# Redesigning a minibinder against a bacterial Fic family protein

The target is a bacterial Fic family protein, possibly a single domain of it: MEHTDPDTDPVQKLLYVFREKPEQGIADPMKALGLSHKPTFRRNYLNPALSQGYLERTIPDKPNSPAQKYRLTGKGRQLIH

The starting design is a 79-residue minibinder: SPKFKIFIDEVDSKKKSIVFIIKKDDDYFEFELKNGEVIPLEVQERIKEAKKVLKEFVKKYPDEFEKIIEKQEEILKNQ

Structure prediction before any mutation:
Amino acid sequence: MEHTDPDTDPVQKLLYVFREKPEQGIADPMKALGLSHKPTFRRNYLNPALSQGYLERTIPDKPNSPAQKYRLTGKGRQLIH
Amino acid sequence: SPKFKIFIDEVDSKKKSIVFIIKKDDDYFEFELKNGEVIPLEVQERIKEAKKVLKEFVKKYPDEFEKIIEKQEEILKNQ
Repeated sequence: MEHTDPDTDPVQKLLYVFREKPEQGIADPMKALGLSHKPTFRRNYLNPALSQGYLERTIPDKPNSPAQKYRLTGKGRQLIH
Repeated sequence: SPKFKIFIDEVDSKKKSIVFIIKKDDDYFEFELKNGEVIPLEVQERIKEAKKVLKEFVKKYPDEFEKIIEKQEEILKNQ
């Protein structure tokens, strides 16, 4: 697997935010990344991380619940080691 | 029959973007309205279901959906 520079890769930047705090909604990661526009965060950061299996939902049966949080998967932890 | 709600979650006047949510029973579906287009803010595997929910809502409650469109028109007018 090709190595990706974390300073330019939105997915890797997001995974490092989740390494610091194991379960988070979207507000704190958006703030940590300096983002204020939810569609930008979802399309460029969150959804790619979910689709690639690096993050997972803690409440998978209610994907957009207001109580939803996300956490690193084993695959995600391996990517940022 | 399903219980529906719709509400605006985010308005970004600079990007001319509205995020709205349709709640169908206990599930929430997020959409962005921008440039006259409504696009789901969902992961790939949920996009087909989100589009179906949107079509169902618009068919049942067109006046409620029109309120979202009117909000975008306000944003475009004020820019």

The binder presents its strands to the target's H37, K38 and P39, while its D9, E30 and E32 form salt bridges with target K38, R42 and R43, respectively. A binder loop lays L41 and V43 against the target's helical surface, and binder Y28 and R46 meet the target loop spanning P63 to P66. All structures and binding effects here are computed predictions, not laboratory measurements.

## 1. R46L

R46, in the binder's first helix, rests against target P63. With leucine there, binding would probably be weaker than in the starting design, our first reference. The variant cannot be placed reliably, so its contacts offer no explanation.

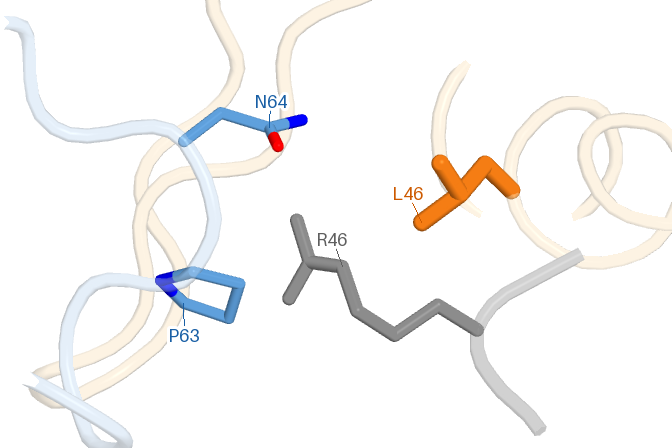
R46L laid onto the reference pose near target P63 and N64, with the old side chain gray, the new one orange and target residues blue. Throughout, dashed lines are the polar contacts of just the one model drawn; the text follows the consensus of the predictions, so the two can differ.

## 2. K15Y, F29Y and L41M

Binder K15 lies against target H37, F29 grazes target N64, and L41 contacts target P39 and R43. Against the reference, this combination is predicted to bind better, and it becomes the new reference.

Y15 and Y29 keep the same partners, while M41 touches target K38, P39 and R42. The hydrogen bond to target H37 passes from binder D12 to S17. No single substitution can be given the credit.

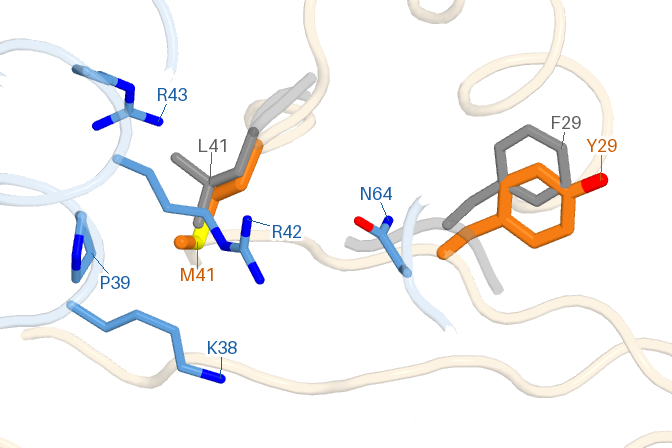
L41M and F29Y with target K38, P39, R42, R43 and N64.

## 3. D12W, E32K and P40L

Binder D12 touches target H37, E32 lies on target P39 and pairs with R43, and P40 just brushes that arginine. Think of these substitutions as a large predicted downgrade, which leaves the reference unchanged. No dependable pose emerges. A lysine facing target R43 is a plausible problem, but its effect is not isolated.

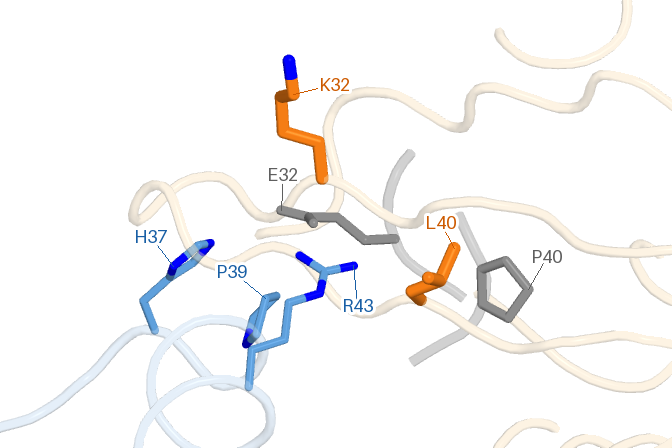
E32K and P40L laid onto the reference pose, with target H37, P39 and R43.

## 4. R46D

Binder R46, still against target P63, now becomes aspartate. The short version is better predicted binding, and D46 is carried forward. It forms a salt bridge with target R57, and the backbone of binder M41 gains a hydrogen bond to target N47. Since leucine did not help here, the gain probably reflects the complementary charge more than the removal of arginine.

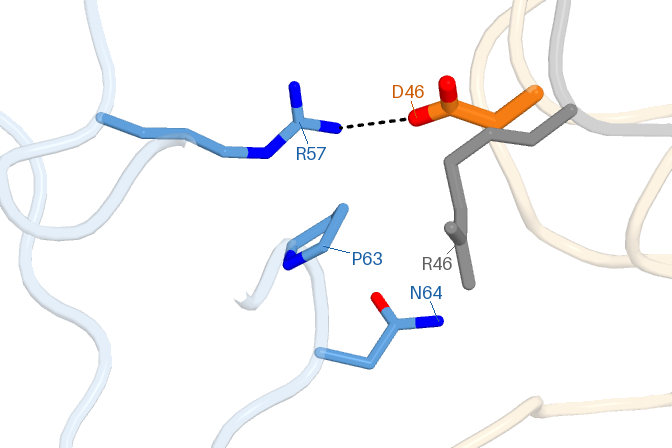
R46D with target R57, P63 and N64.

## 5. E10Y

E10, on the binder's first strand, contacts target H37 and hydrogen-bonds to the backbone of target K38. Should tyrosine replace it, the target is expected to be held far more weakly, so E10 stays. Y10 only skims target S36 through P39, suggesting that the ring cannot stand in for a carboxylate at this backbone site.

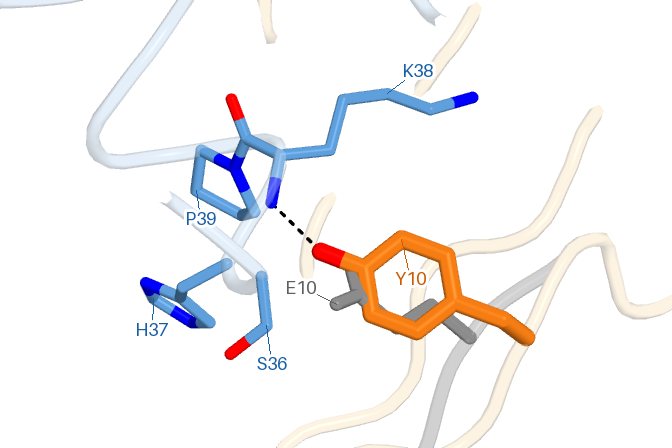
E10Y with target S36, H37, K38 and P39.

## 6. D26K

D26, in a binder loop, makes only glancing contact with target K62. Predicted affinity after D26K stands below that of the reference, and the substitution is dropped. K26 finds no lasting partner, and binder D27 loses its salt bridge to target K62. The added positive charge may make this acidic loop less attractive to that lysine.

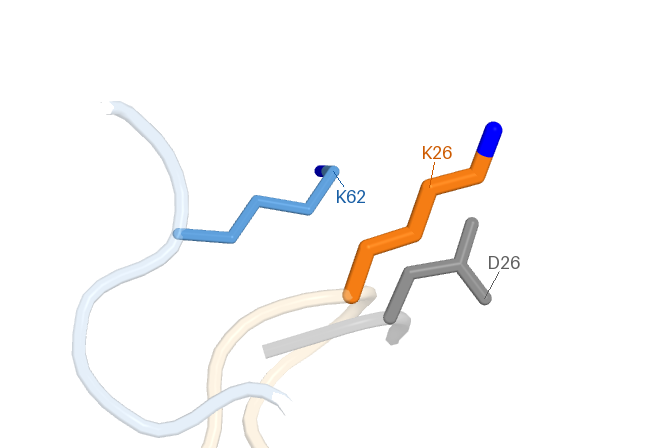
D26K with target K62.

## 7. Y28I

Y28, on the binder's third strand, lies against target N64 and P66, and its backbone hydrogen-bonds to N64. With isoleucine here, modelled binding improves, and this variant becomes the reference.

I28 keeps that bond and the P66 contact, and adds a backbone-to-backbone hydrogen bond with N64. Binder D27 and Y29 also settle against N64, although D27 loses its bridge to target K62 and binder E42 its bond to N64. A smaller, strand-favoring side chain probably lets the two main chains approach more closely.

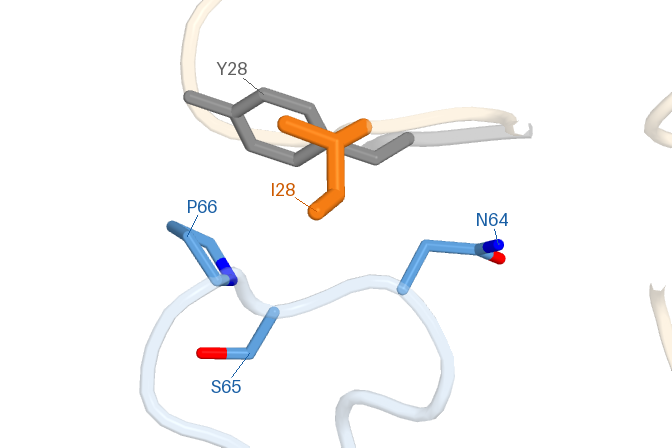
Y28I with target N64, S65 and P66.

## 8. S17E

S17, on the binder's second strand, hydrogen-bonds to target H37. Set against the reference, S17E is computed to bind worse and is not kept. E17 still bonds to H37 and packs against it, but binder E10 and D12 lose their packing there, and E10 loses its bond to the target K38 backbone. The longer side chain seems to displace its neighbors.

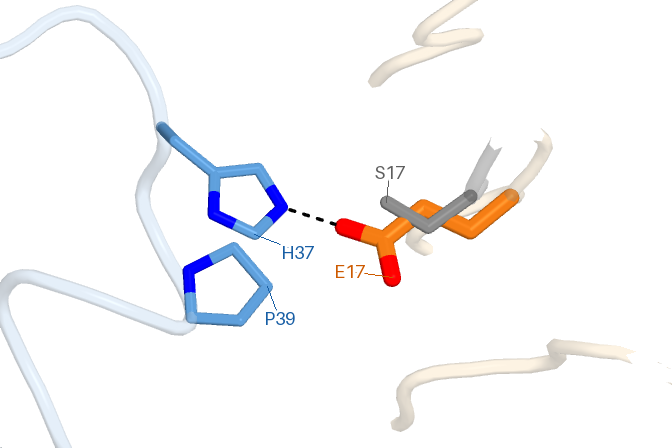
S17E with target H37 and P39.

## 9. Y29L

Binder Y29 leans on target N64 from the third strand. Leucine amounts to a large downgrade in predicted binding, so tyrosine stays. L29 still contacts N64, but binder I28 loses a backbone hydrogen bond to it. The aromatic ring may help hold the strand in position for that bond.

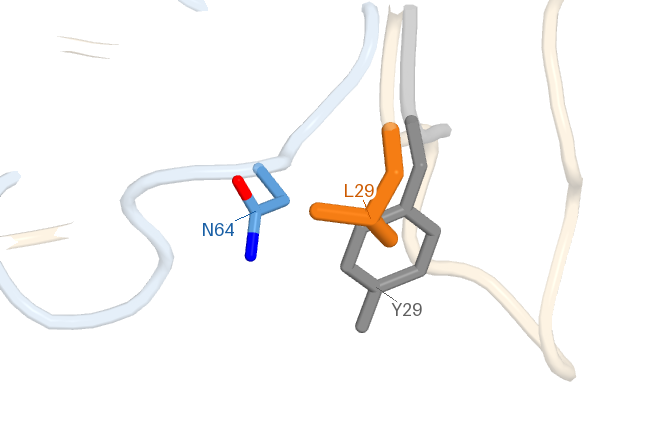
Y29L with target N64.

## 10. D9P

D9, on the binder's first strand, forms a salt bridge with target K38. In short, proline is predicted to weaken binding, and the reference stands. P9 has no persistent target contact, binder E10 loses its hold on target H37 and K38, and binder S17 its bond to H37. Binder E42 regains its bond to target N64. Besides removing a charge, proline probably distorts the strand.

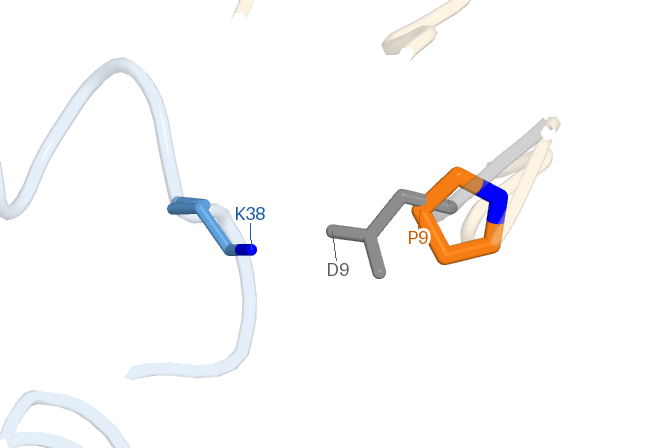
D9P with target K38.

## 11. M41L

Binder M41 covers target K38, P39 and R42, with its backbone bonded to target N47. Should the original leucine return, the target is expected to be held more tightly, and this becomes the reference.

L41 keeps all those contacts, while binder I39 comes off target R43, so the contacts do not explain the gain. Leucine's lower flexibility may help. The result also hints that the second variant owed its advantage to one or both tyrosines.

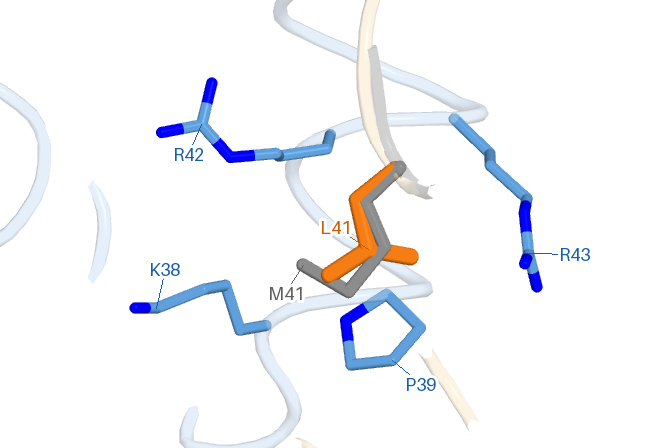
M41L with target K38, P39, R42 and R43.

## 12. Y15H

Y15, in a binder loop, rests on target H37. Predicted affinity after Y15H is about level with that of the reference, which keeps its tyrosine. H15 makes the same contact, so either ring appears adequate.

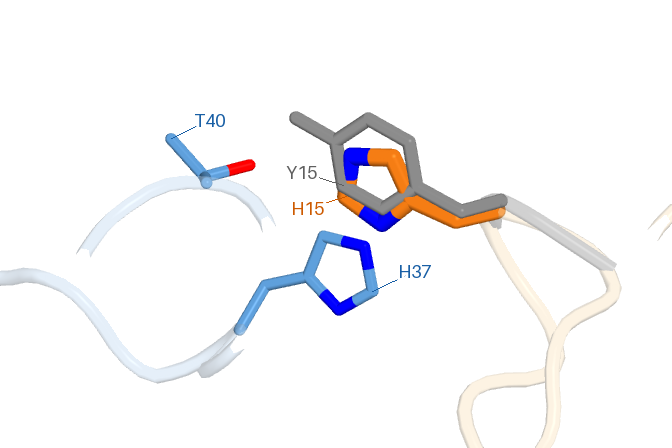
Y15H with target H37 and T40.

## 13. L41Q

Binder L41 sits against target K38, P39 and R42. If glutamine took its place, predicted binding would be severely compromised, so leucine remains. Q41 keeps the backbone bond to target N47 but packs only against P39, while binder E30 gains packing against target R42. A polar amide probably suits the proline ring and the aliphatic stems of lysine and arginine poorly.

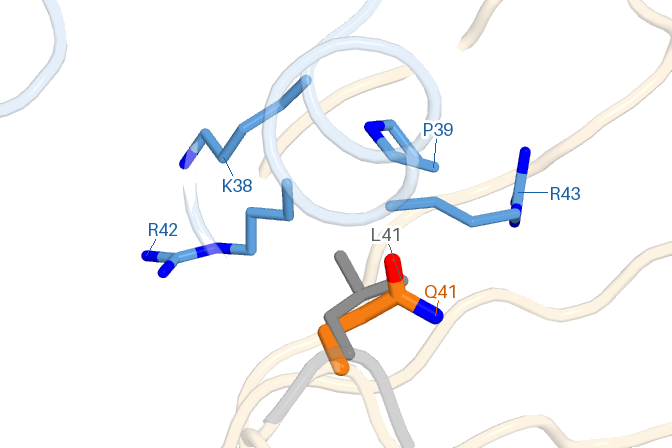
L41Q with target K38, P39, R42 and R43.

## 14. V43E

V43, in the same binder loop, contacts target N47 and L50. Compared with the reference, V43E is predicted to bind far worse and is discarded. E43 keeps both contacts and even adds a salt bridge to target R57. That pairing may not repay the cost of burying a charge beside L50, particularly when the reference already offers R57 an acidic partner in D46.

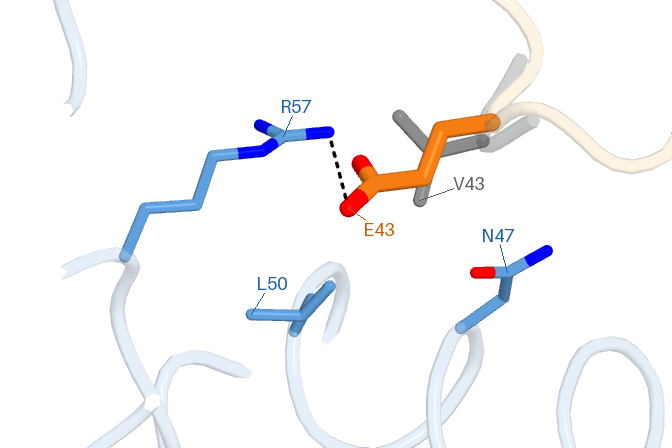
V43E with target N47, L50 and R57.

## 15. D12L, D26K and L41W

Binder D12 grazes target H37, D26 grazes target N64 and P66, and L41 fits against target K38, P39 and R42. Consider this trio a large predicted downgrade, with nothing carried forward. The variant has no reliable placement. D26K was unfavorable alone, and tryptophan may be too bulky, but the blame cannot be apportioned.

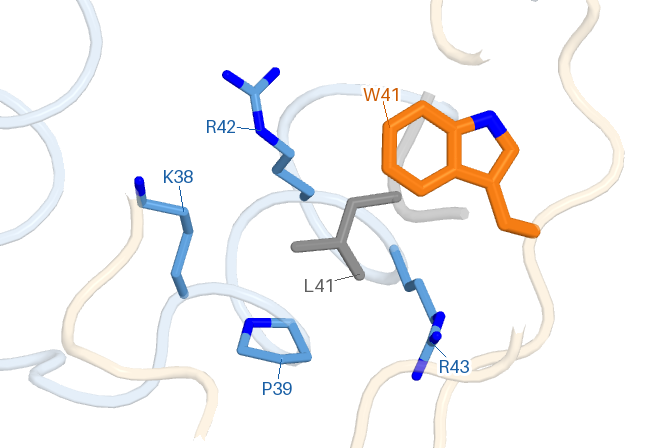
L41W laid onto the reference pose, with target K38, P39, R42 and R43.

## 16. Y29R

Binder Y29, lying against target N64, becomes arginine. The upshot is much weaker predicted binding, and Y29 is retained. R29 hardly reaches N64, binder D27 loses its packing there, and binder L41 loses both its contact with target K38 and its bond to target N47. As with leucine, the wider losses suggest that the ring positions other parts of the binder.

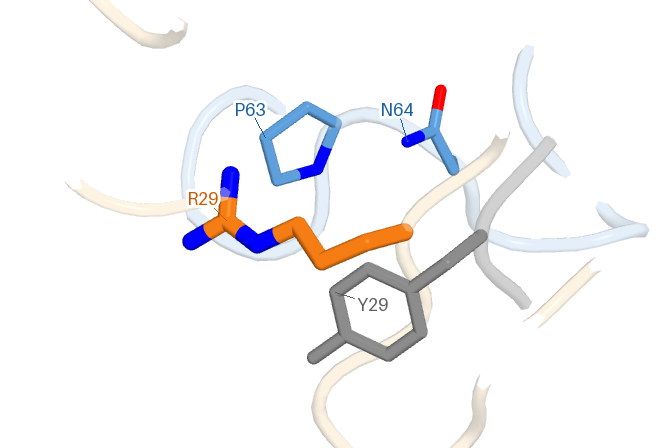
Y29R with target P63 and N64.

## 17. E10R

Binder E10 lies against target H37 and hydrogen-bonds to both it and the target K38 backbone. Computed affinity after E10R falls below that of the reference, so glutamate stays. R10 bonds to the backbone of target S36 and contacts K38, bringing two positive charges together. Taken with E10Y, this suggests that the site prefers an acidic hydrogen-bond acceptor.

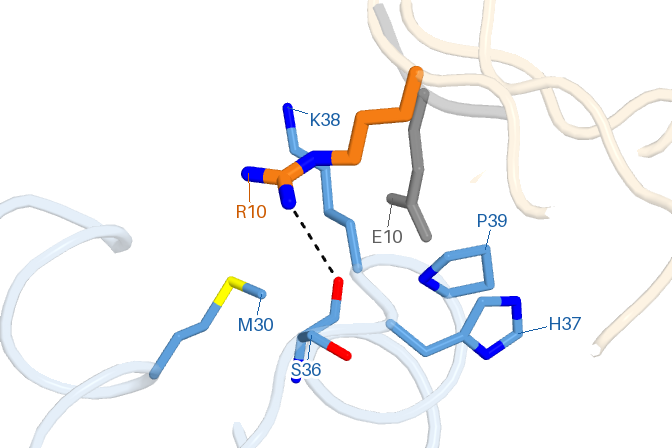
E10R with target M30, S36, H37, K38 and P39.

## What this target wants from a binder

The best design is variant 11, which differs from the start by K15Y, Y28I, F29Y and R46D: SPKFKIFIDEVDSKYKSIVFIIKKDDDIYEFELKNGEVIPLEVQEDIKEAKKVLKEFVKKYPDEFEKIIEKQEEILKNQ

It is predicted to bind far better than the starting design, and its interface is modelled with confidence.

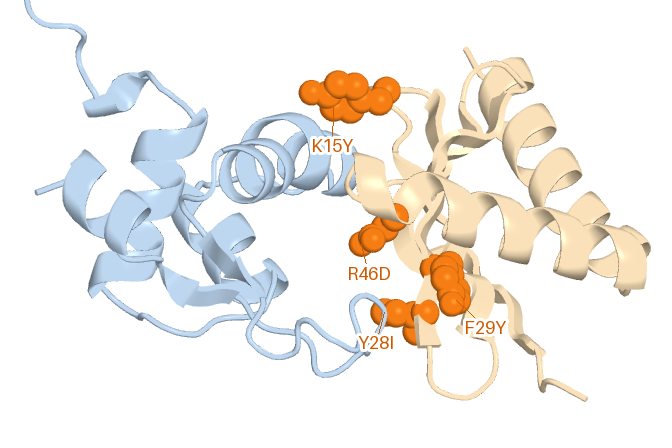
The final complex, with the target pale blue, the binder pale orange and side chains that differ from the start as orange spheres.

The predictions favor acidic binder residues facing the target's basic ones: D9 at K38, E30 at K38 and R42, E32 at R43, and D46 at R57. Around target H37, they favor glutamate at binder position 10, a small serine at 17, and either tyrosine or histidine at 15.

Compact hydrophobic side chains supply much of the modelled packing, with binder V19 and L41 over target P39 and binder V43 against target L50. At target N64, the preferred arrangement is isoleucine at binder position 28, bonding through its backbone, beside an aromatic residue at 29.

The predictions argue against proline at binder position 9, tyrosine or arginine at 10, glutamate at 17, lysine at 26, loss of the ring at 29 and leucine at 46. They also disfavor polar replacements at 41 and 43, even one that brings a new salt bridge.